A minibinder against a MoaD/ThiS family protein from Chloroflexota

The binder covered a largely hydrophobic patch on this MoaD/ThiS family protein, made of neighboring strands, the loops beside them and the start of the glycine-rich tail, with a lysine to one side. All structures and effects described here came from computation, not from experiment.

Target sequence: MRPKVKFILAGLLSKYAQGRREVEIEGGLTVERALEVLGIPSPMVGIVLVNGVQVTKDYFLQGDEVVKLVPLIGGG

Starting binder: DVFKLAGKAIKSLLGDPKEAKRVQKVLEKHFKGDEKALKKLQKYAKKNPVKSEKDMKNFLVPIIDLGVDAGLEEDPDMREAMKILQKLVN

This is the structural model for those sequences.
């Protein structure tokens, strides 16, 4: 079973996806693992929203979710 | 008024009334005239009444989200305000 998960890359995070603001990958992984697959450094993500609800990076994505990644503000 | 609600949430979570008021004013300044963002925040507050500390944190999340969507973190005073909010929700 491999329904897709849609990631919305807010702010500067689209830089890690060649300027794309939306990307999809297969479900069946945690948010943390998905960040690795997408090539997005975990520390650059400040807030994770799954279907509009804040979750931790340990949240398991089964598929069909919409995940918005909000960059860490002032993390530098 | 969503900004007064935000100010009360920040005051409760931060414990510093002066700083909470300062952050509230920065948010008002940058969201003033953004009717879509204001409507979204008002709708969120109606659906999600603020009763607990968790509700206060949850209310600040869409403010951060909308600020990033509008690119407001590029403005130094708004970036500082959003940093404070992000620490309060995490």
């Amino acid at each position: 079973m491999r329904p897709k998960v849609k990631f919305i890359l807010a702010g500067l995070l689209s830089k890690y996806a060649q300027g794309r603001r939306e990307v999809e990958i297969e479900g069946g992984l945690t948010v943390e693992r998905a960040l690795e697959v997408l090539g997005i450094p975990s520390p650059m993500v400040g807030i994770v929203l799954v279907n509009g609800v804040q979750v931790t990076k340990d949240y398991f994505l089964q598929g069909d979710e919409v995940v918005k990644l909000v960059p860490l503000i002032g993390g530098g | 008024d969503v900004f007064k609600l935000a100010g009360k949430a920040i005051k409760s979570l931060l414990g510093d009334p002066k700083e909470a008021k300062r952050v509230q004013k920065v948010l008002e300044k940058h969201f003033k005239g953004d009717e879509k963002a204001l409507k979204k925040l008002q709708k969120y507050a109606k659906k999600n009444p603020v009763k607990s500390e968790k509700d206060m944190k949850n209310f600040l999340v869409p403010i951060i989200d909308l600020g990033v969507d509008a690119g407001l973190e590029e403005d130094p005073d708004m970036r500082e305000a959003m940093k404070i909010l992000q620490k309060l929700v995490n």

The binder, 90 residues long, used its fourth helix to meet the target's Ala10, Ile47, Lys68, Val70 and Pro71. Its fifth helix and C-terminus lay against target residues Gly46, Ile47, Gln54 and Pro71 through Gly74. Each mutant was made from, and compared with, the best design up to that point, the working design.

The first mutant had proline in place of Asp69, which formed a salt bridge with the target's Lys68. It was less likely to bind, by the model, and could not be placed reliably on the target. Proline removes the charge and may also have distorted the helix.

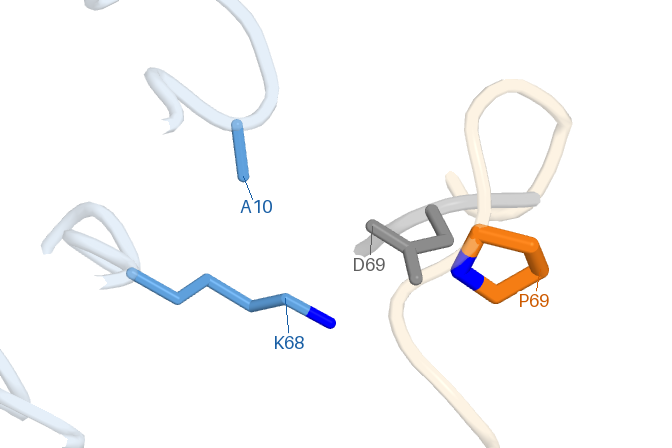
Proline in place of Asp69 near target Ala10 and Lys68, with the old side chain gray, the new one orange and target residues blue. Dashes in these pictures mark polar contacts in a single prediction; the description keeps to bonds found in a majority of the models.

Next came alanine in place of Gly33, away from the interface, and serine in place of Asp65, which also paired with target Lys68. Together they were predicted to boost binding, and this became the working design. Ser65 hydrogen-bonded to the lysine, while Ala33 stayed clear of the target. Perhaps a neutral partner sufficed beside Asp69, or alanine steadied the second helix; the two effects could not be separated.

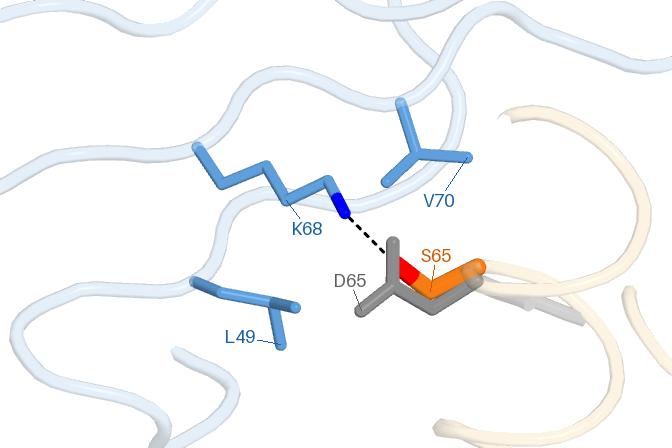
Serine in place of Asp65, with target Leu49, Lys68 and Val70.

Serine in place of Asp69, the remaining acidic partner of target Lys68, was combined with arginine in place of Asn90, which hydrogen-bonded to target Gln54 and the Gly46 backbone. Predicted binding diminished sharply, and no dependable complex emerged. Polar anchors on both sides of the site had changed, so either could have been responsible.

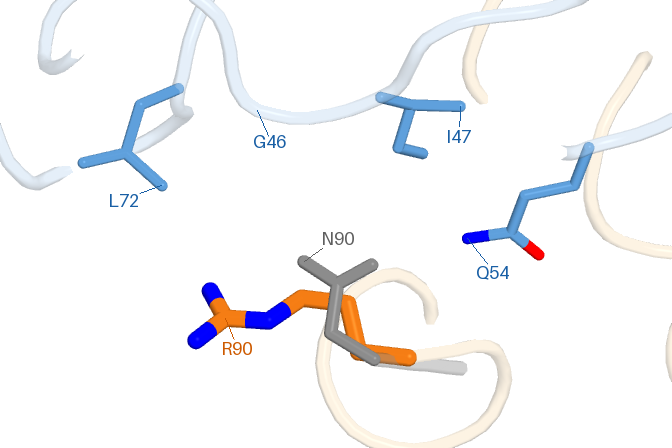
Arginine in place of Asn90, with target Gly46, Ile47, Gln54 and Leu72.

Another mutant carried methionine in place of Arg79, which grazed the target's tail, and glutamate in place of Gln86, which lay against target Ile47, Leu72 and Ile73. Predicted binding was essentially unchanged, and the pair was not kept. Met79 rested on Gly74; Glu86 left Ile47 but hydrogen-bonded to the Ile73 backbone. Glutamate has glutamine's shape and can accept a hydrogen bond, which may explain the tolerance.

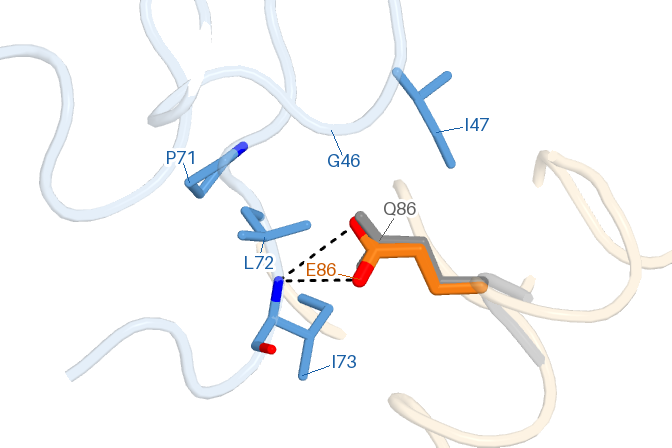
Glutamate in place of Gln86, with target Ile47, Leu72 and Ile73.

Histidine in place of Met82, a contact for target Ile73, was then paired with leucine in place of Gln86, beside the same residue. By the model, this mutant was much less likely to bind. Leu86 kept glutamine's neighbors and added Gly46, and the binder's Glu73 and Arg79 reached Ile73, but His82 hardly met it. Losing methionine's hydrophobic cover, or setting leucine against polar backbone, could have outweighed those additions.

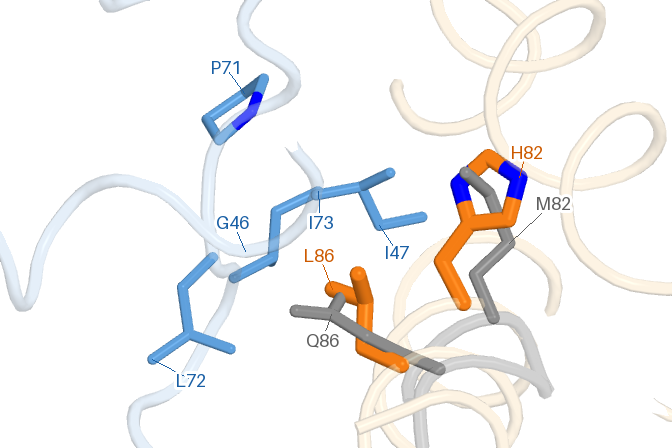
Leucine in place of Gln86 and histidine in place of Met82, with target Gly46, Ile47, Leu72 and Ile73.

Valine in place of Ser65, the hydrogen-bond partner of target Lys68, and valine in place of Gln86, by the tail, came next. They were predicted to diminish binding greatly, leaving the binder's position uncertain. Valine's side chain cannot hydrogen-bond and favors helices only weakly, a possible cost at either site.

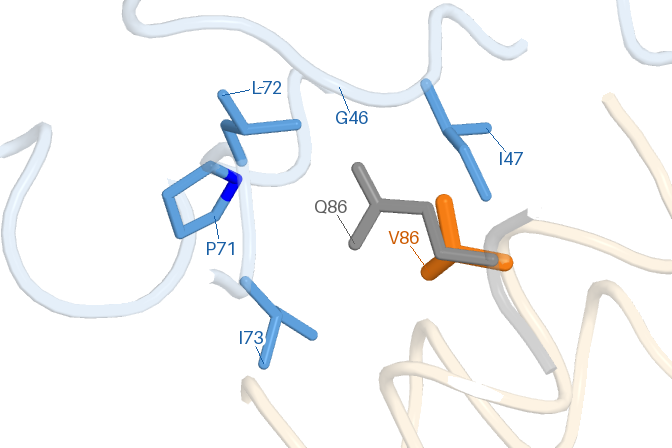
Valine in place of Gln86, with target Ile47, Leu72 and Ile73.

The following mutant had asparagine in place of Lys83, which lay along target Ile73 and Gly74, and isoleucine in place of the neighboring Gln86. It too was far less likely to bind, by the model. Asn83 hydrogen-bonded to the Ile73 backbone but lost Gly74, and Ile86 lost Leu72, although binder Glu73 and Arg79 again reached Ile73. Shorter side chains may have covered the tail less well.

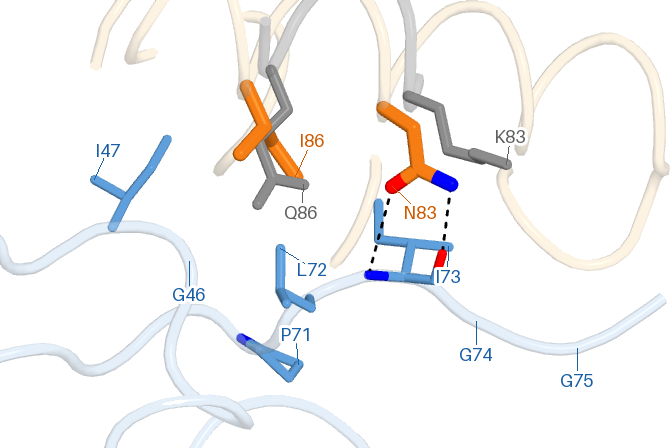
Isoleucine in place of Gln86 and asparagine in place of Lys83, with target Ile47, Leu72, Ile73 and Gly74.

Leucine in place of Val68 altered a side chain nestled among the target's Ala10, Val70 and Pro71. This mutation alone was predicted to diminish binding severely, and the model found no convincing arrangement. The niche probably had no room for a larger residue.

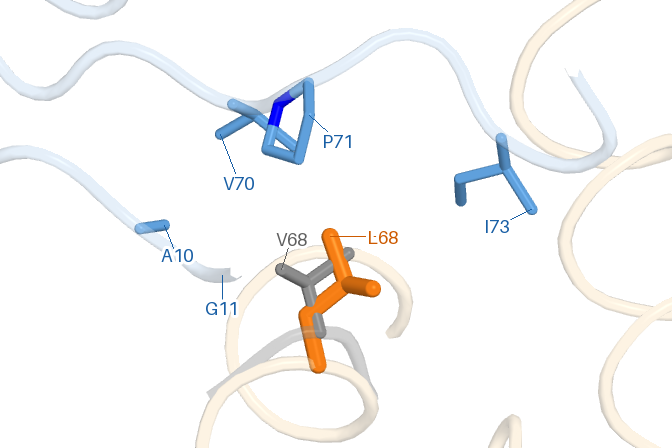
Leucine in place of Val68, with target Ala10, Val70 and Pro71.

Asparagine in place of Glu35 and aspartate in place of Glu73 changed binder residues with no persistent target contact. The mutant was about as likely to bind as before, by the model, and was set aside. Neither new residue engaged the target.

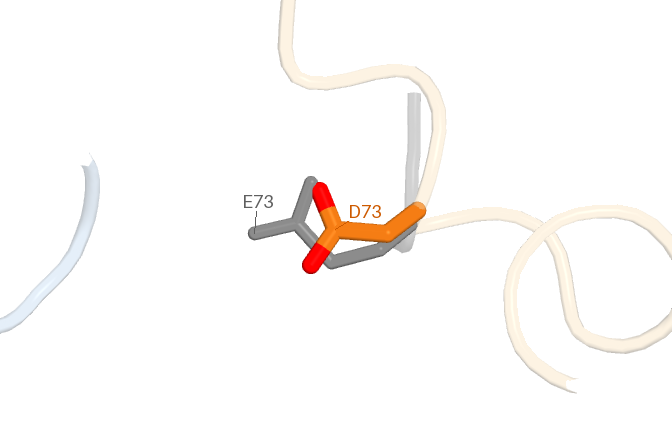
Aspartate in place of the binder's Glu73, with no target residue near enough to draw.

Serine in place of Asp1 changed the binder's N-terminus, also away from the target. The model made this mutant more likely to bind, and it became the working design. Ser1 stayed off the interface, so the contacts did not explain the gain.

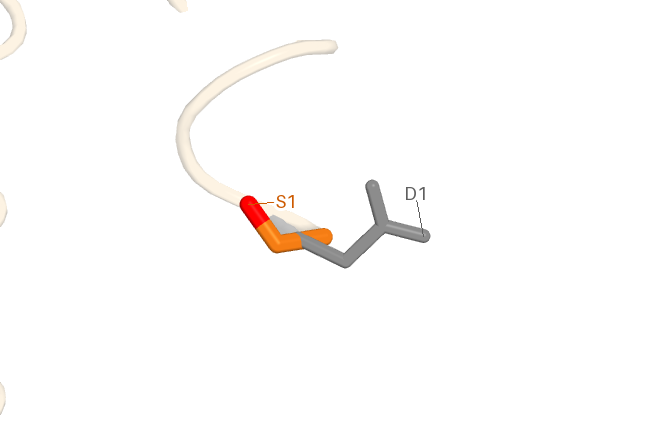
Serine in place of Asp1, with no target residue near enough to draw.

Isoleucine in place of Leu27 and arginine in place of Pro62 likewise replaced residues lacking lasting target contacts. The pair was predicted to boost binding and was carried forward. Ile27 remained off the interface, and Arg62 only brushed target Gly52. Removing a proline may have regularized the fourth helix, though a contribution from Ile27 could not be excluded.

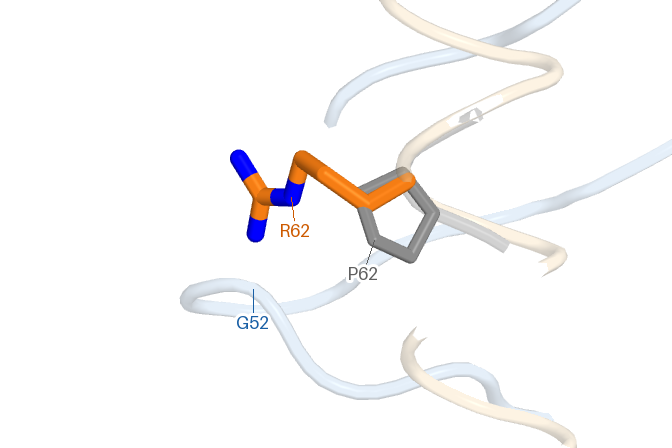
Arginine in place of Pro62, with target Gly52.

Methionine in place of Arg62 then replaced that light contact with target Gly52. Predicted binding hardly moved, and arginine stayed. Met62 did not hold on to the target, suggesting that arginine's charge and contact mattered little.

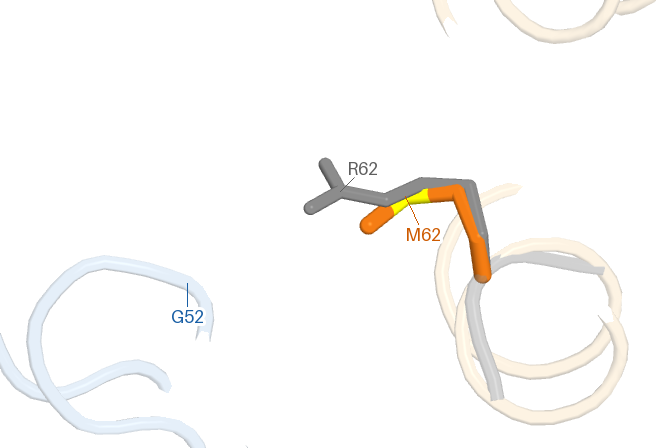
Methionine in place of Arg62, with target Gly52.

Tyrosine in place of Ile64, which sat against target Ile47, came with glutamate in place of Lys83, along Ile73 and Gly74. The result was less likely to bind, by the model. Tyr64 added Val70 and Ile73 and hydrogen-bonded to the Pro71 and Ile73 backbone, and Glu83 kept lysine's contacts. Binder Val68 and Glu73 also reached Ile73, but Gln86 no longer nestled against it, so the ring may have crowded glutamine aside.

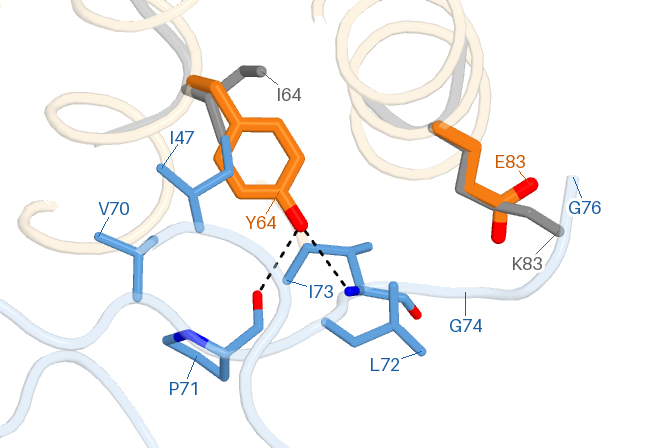
Tyrosine in place of Ile64 and glutamate in place of Lys83, with target Ile47, Val70, Pro71, Ile73 and Gly74.

Tyrosine in place of Ile64, beside target Ile47, was also tried with serine in place of Asn90, the partner of target Gly46 and Gln54. Here predicted binding diminished steeply. Tyrosine made the same contacts, but Gln86 lost both its packing against Ile73 and its hydrogen bond to that backbone, and Ser90 let go of the target. Losing the terminal anchor plausibly compounded the crowding.

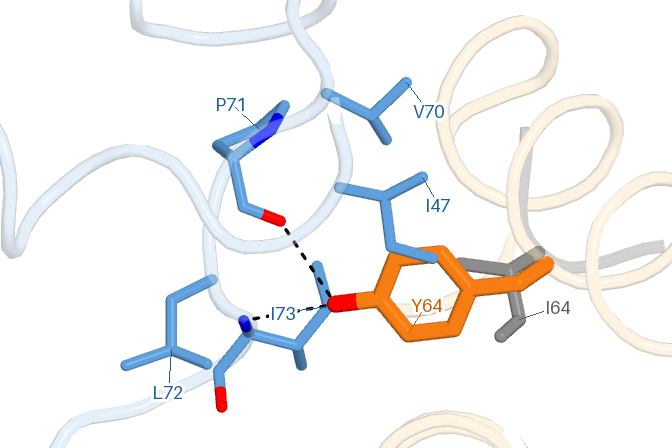
Tyrosine in place of Ile64, with target Ile47, Val70, Pro71 and Ile73.

Alanine in place of Asp69, the salt-bridge partner of target Lys68, was joined by arginine in place of Gln86, which held target Leu72 and Ile73. This mutant was much less likely to bind, by the model, and had no trustworthy placement. The lost charge pair, arginine's bulk or both could account for that.

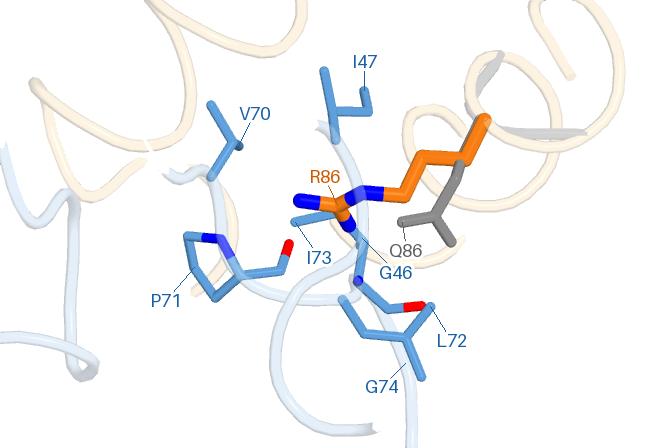
Arginine in place of Gln86, overlaid on the earlier design's pose, with target Ile47, Leu72 and Ile73.

Asparagine in place of Arg62, at the rim near target Gly52, accompanied isoleucine in place of Val68, among target Ala10, Val70 and Pro71. A large drop in binding was predicted. Asn62 lost touch with the target, Ile68 exchanged Val70 for Ile73, and binder Asn90 lost its bond to Gly46. Given the leucine result, extra bulk at 68 was the likelier cause.

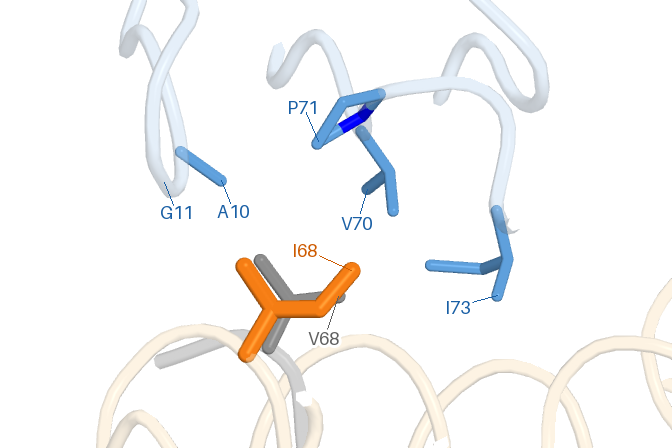
Isoleucine in place of Val68, with target Ala10, Val70, Pro71 and Ile73.

Glutamine in place of Asp69 put a neutral amide where the salt bridge to target Lys68 had been. By itself, it was predicted to diminish binding greatly. Gln69 merely skimmed target Arg21 and Lys68, and across the site binder Val89 and Asn90 lost hydrogen bonds to Gln54 and Gly46, respectively. The salt bridge seemed to help seat the whole binder.

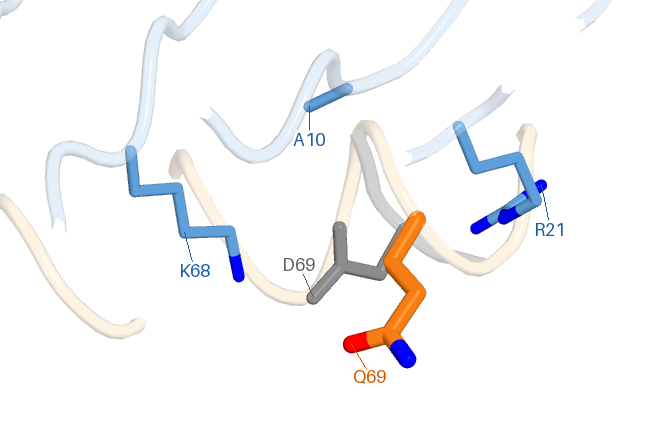
Glutamine in place of Asp69, with target Ala10, Arg21 and Lys68.

Lysine in place of Gln86 changed the residue that touched target Leu72 and hydrogen-bonded to the Ile73 backbone. The model found this mutant far less likely to bind and could not settle on a complex. Unlike glutamine or glutamate, lysine has no side-chain oxygen to accept a hydrogen bond, and its charge may have been hard to bury.

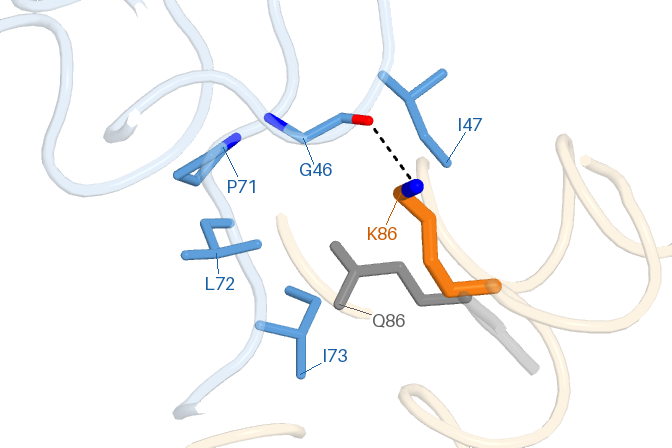
Lysine in place of Gln86, with target Ile47, Leu72 and Ile73.

The best design overall thus carried Ser1, Ile27, Ala33, Arg62 and Ser65. By the model it was far more likely to bind than the starting binder, and its interface was predicted with confidence.

Final binder: SVFKLAGKAIKSLLGDPKEAKRVQKVIEKHFKADEKALKKLQKYAKKNPVKSEKDMKNFLVRIISLGVDAGLEEDPDMREAMKILQKLVN

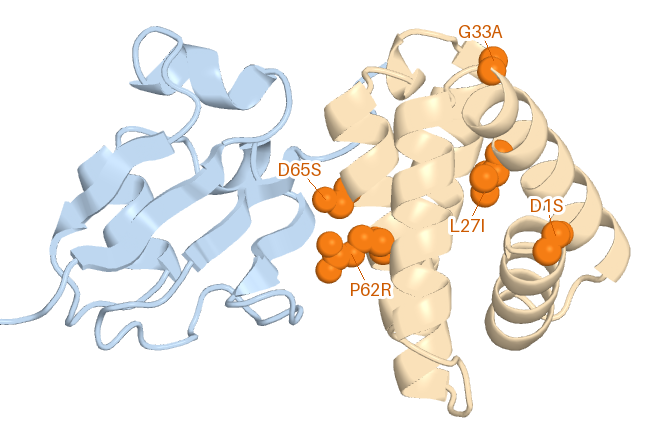
The final complex, with the target pale blue, the binder pale orange and side chains that differ from the start as orange spheres.

For this target, the predictions favored an acidic residue at binder position 69 to pair with target Lys68, with serine adequate beside it at 65. They favored a small hydrophobic valine at 68 against Ala10, Val70 and Pro71, and aliphatic cover from binder Val61 on Leu49, Ile64 on Ile47, and Met82 and the stem of Lys83 on Ile73. Position 86 suited glutamine, or perhaps glutamate, able to hydrogen-bond to the tail's backbone, and Asn90 appeared worth keeping for target Gly46 and Gln54. The predictions argued against neutralizing 69, enlarging 68 or putting lysine at 86 and, from paired mutations only, against an aliphatic residue at 86 or tyrosine at 64. The gains came with this core left intact, from changes at its edge or elsewhere in the binder.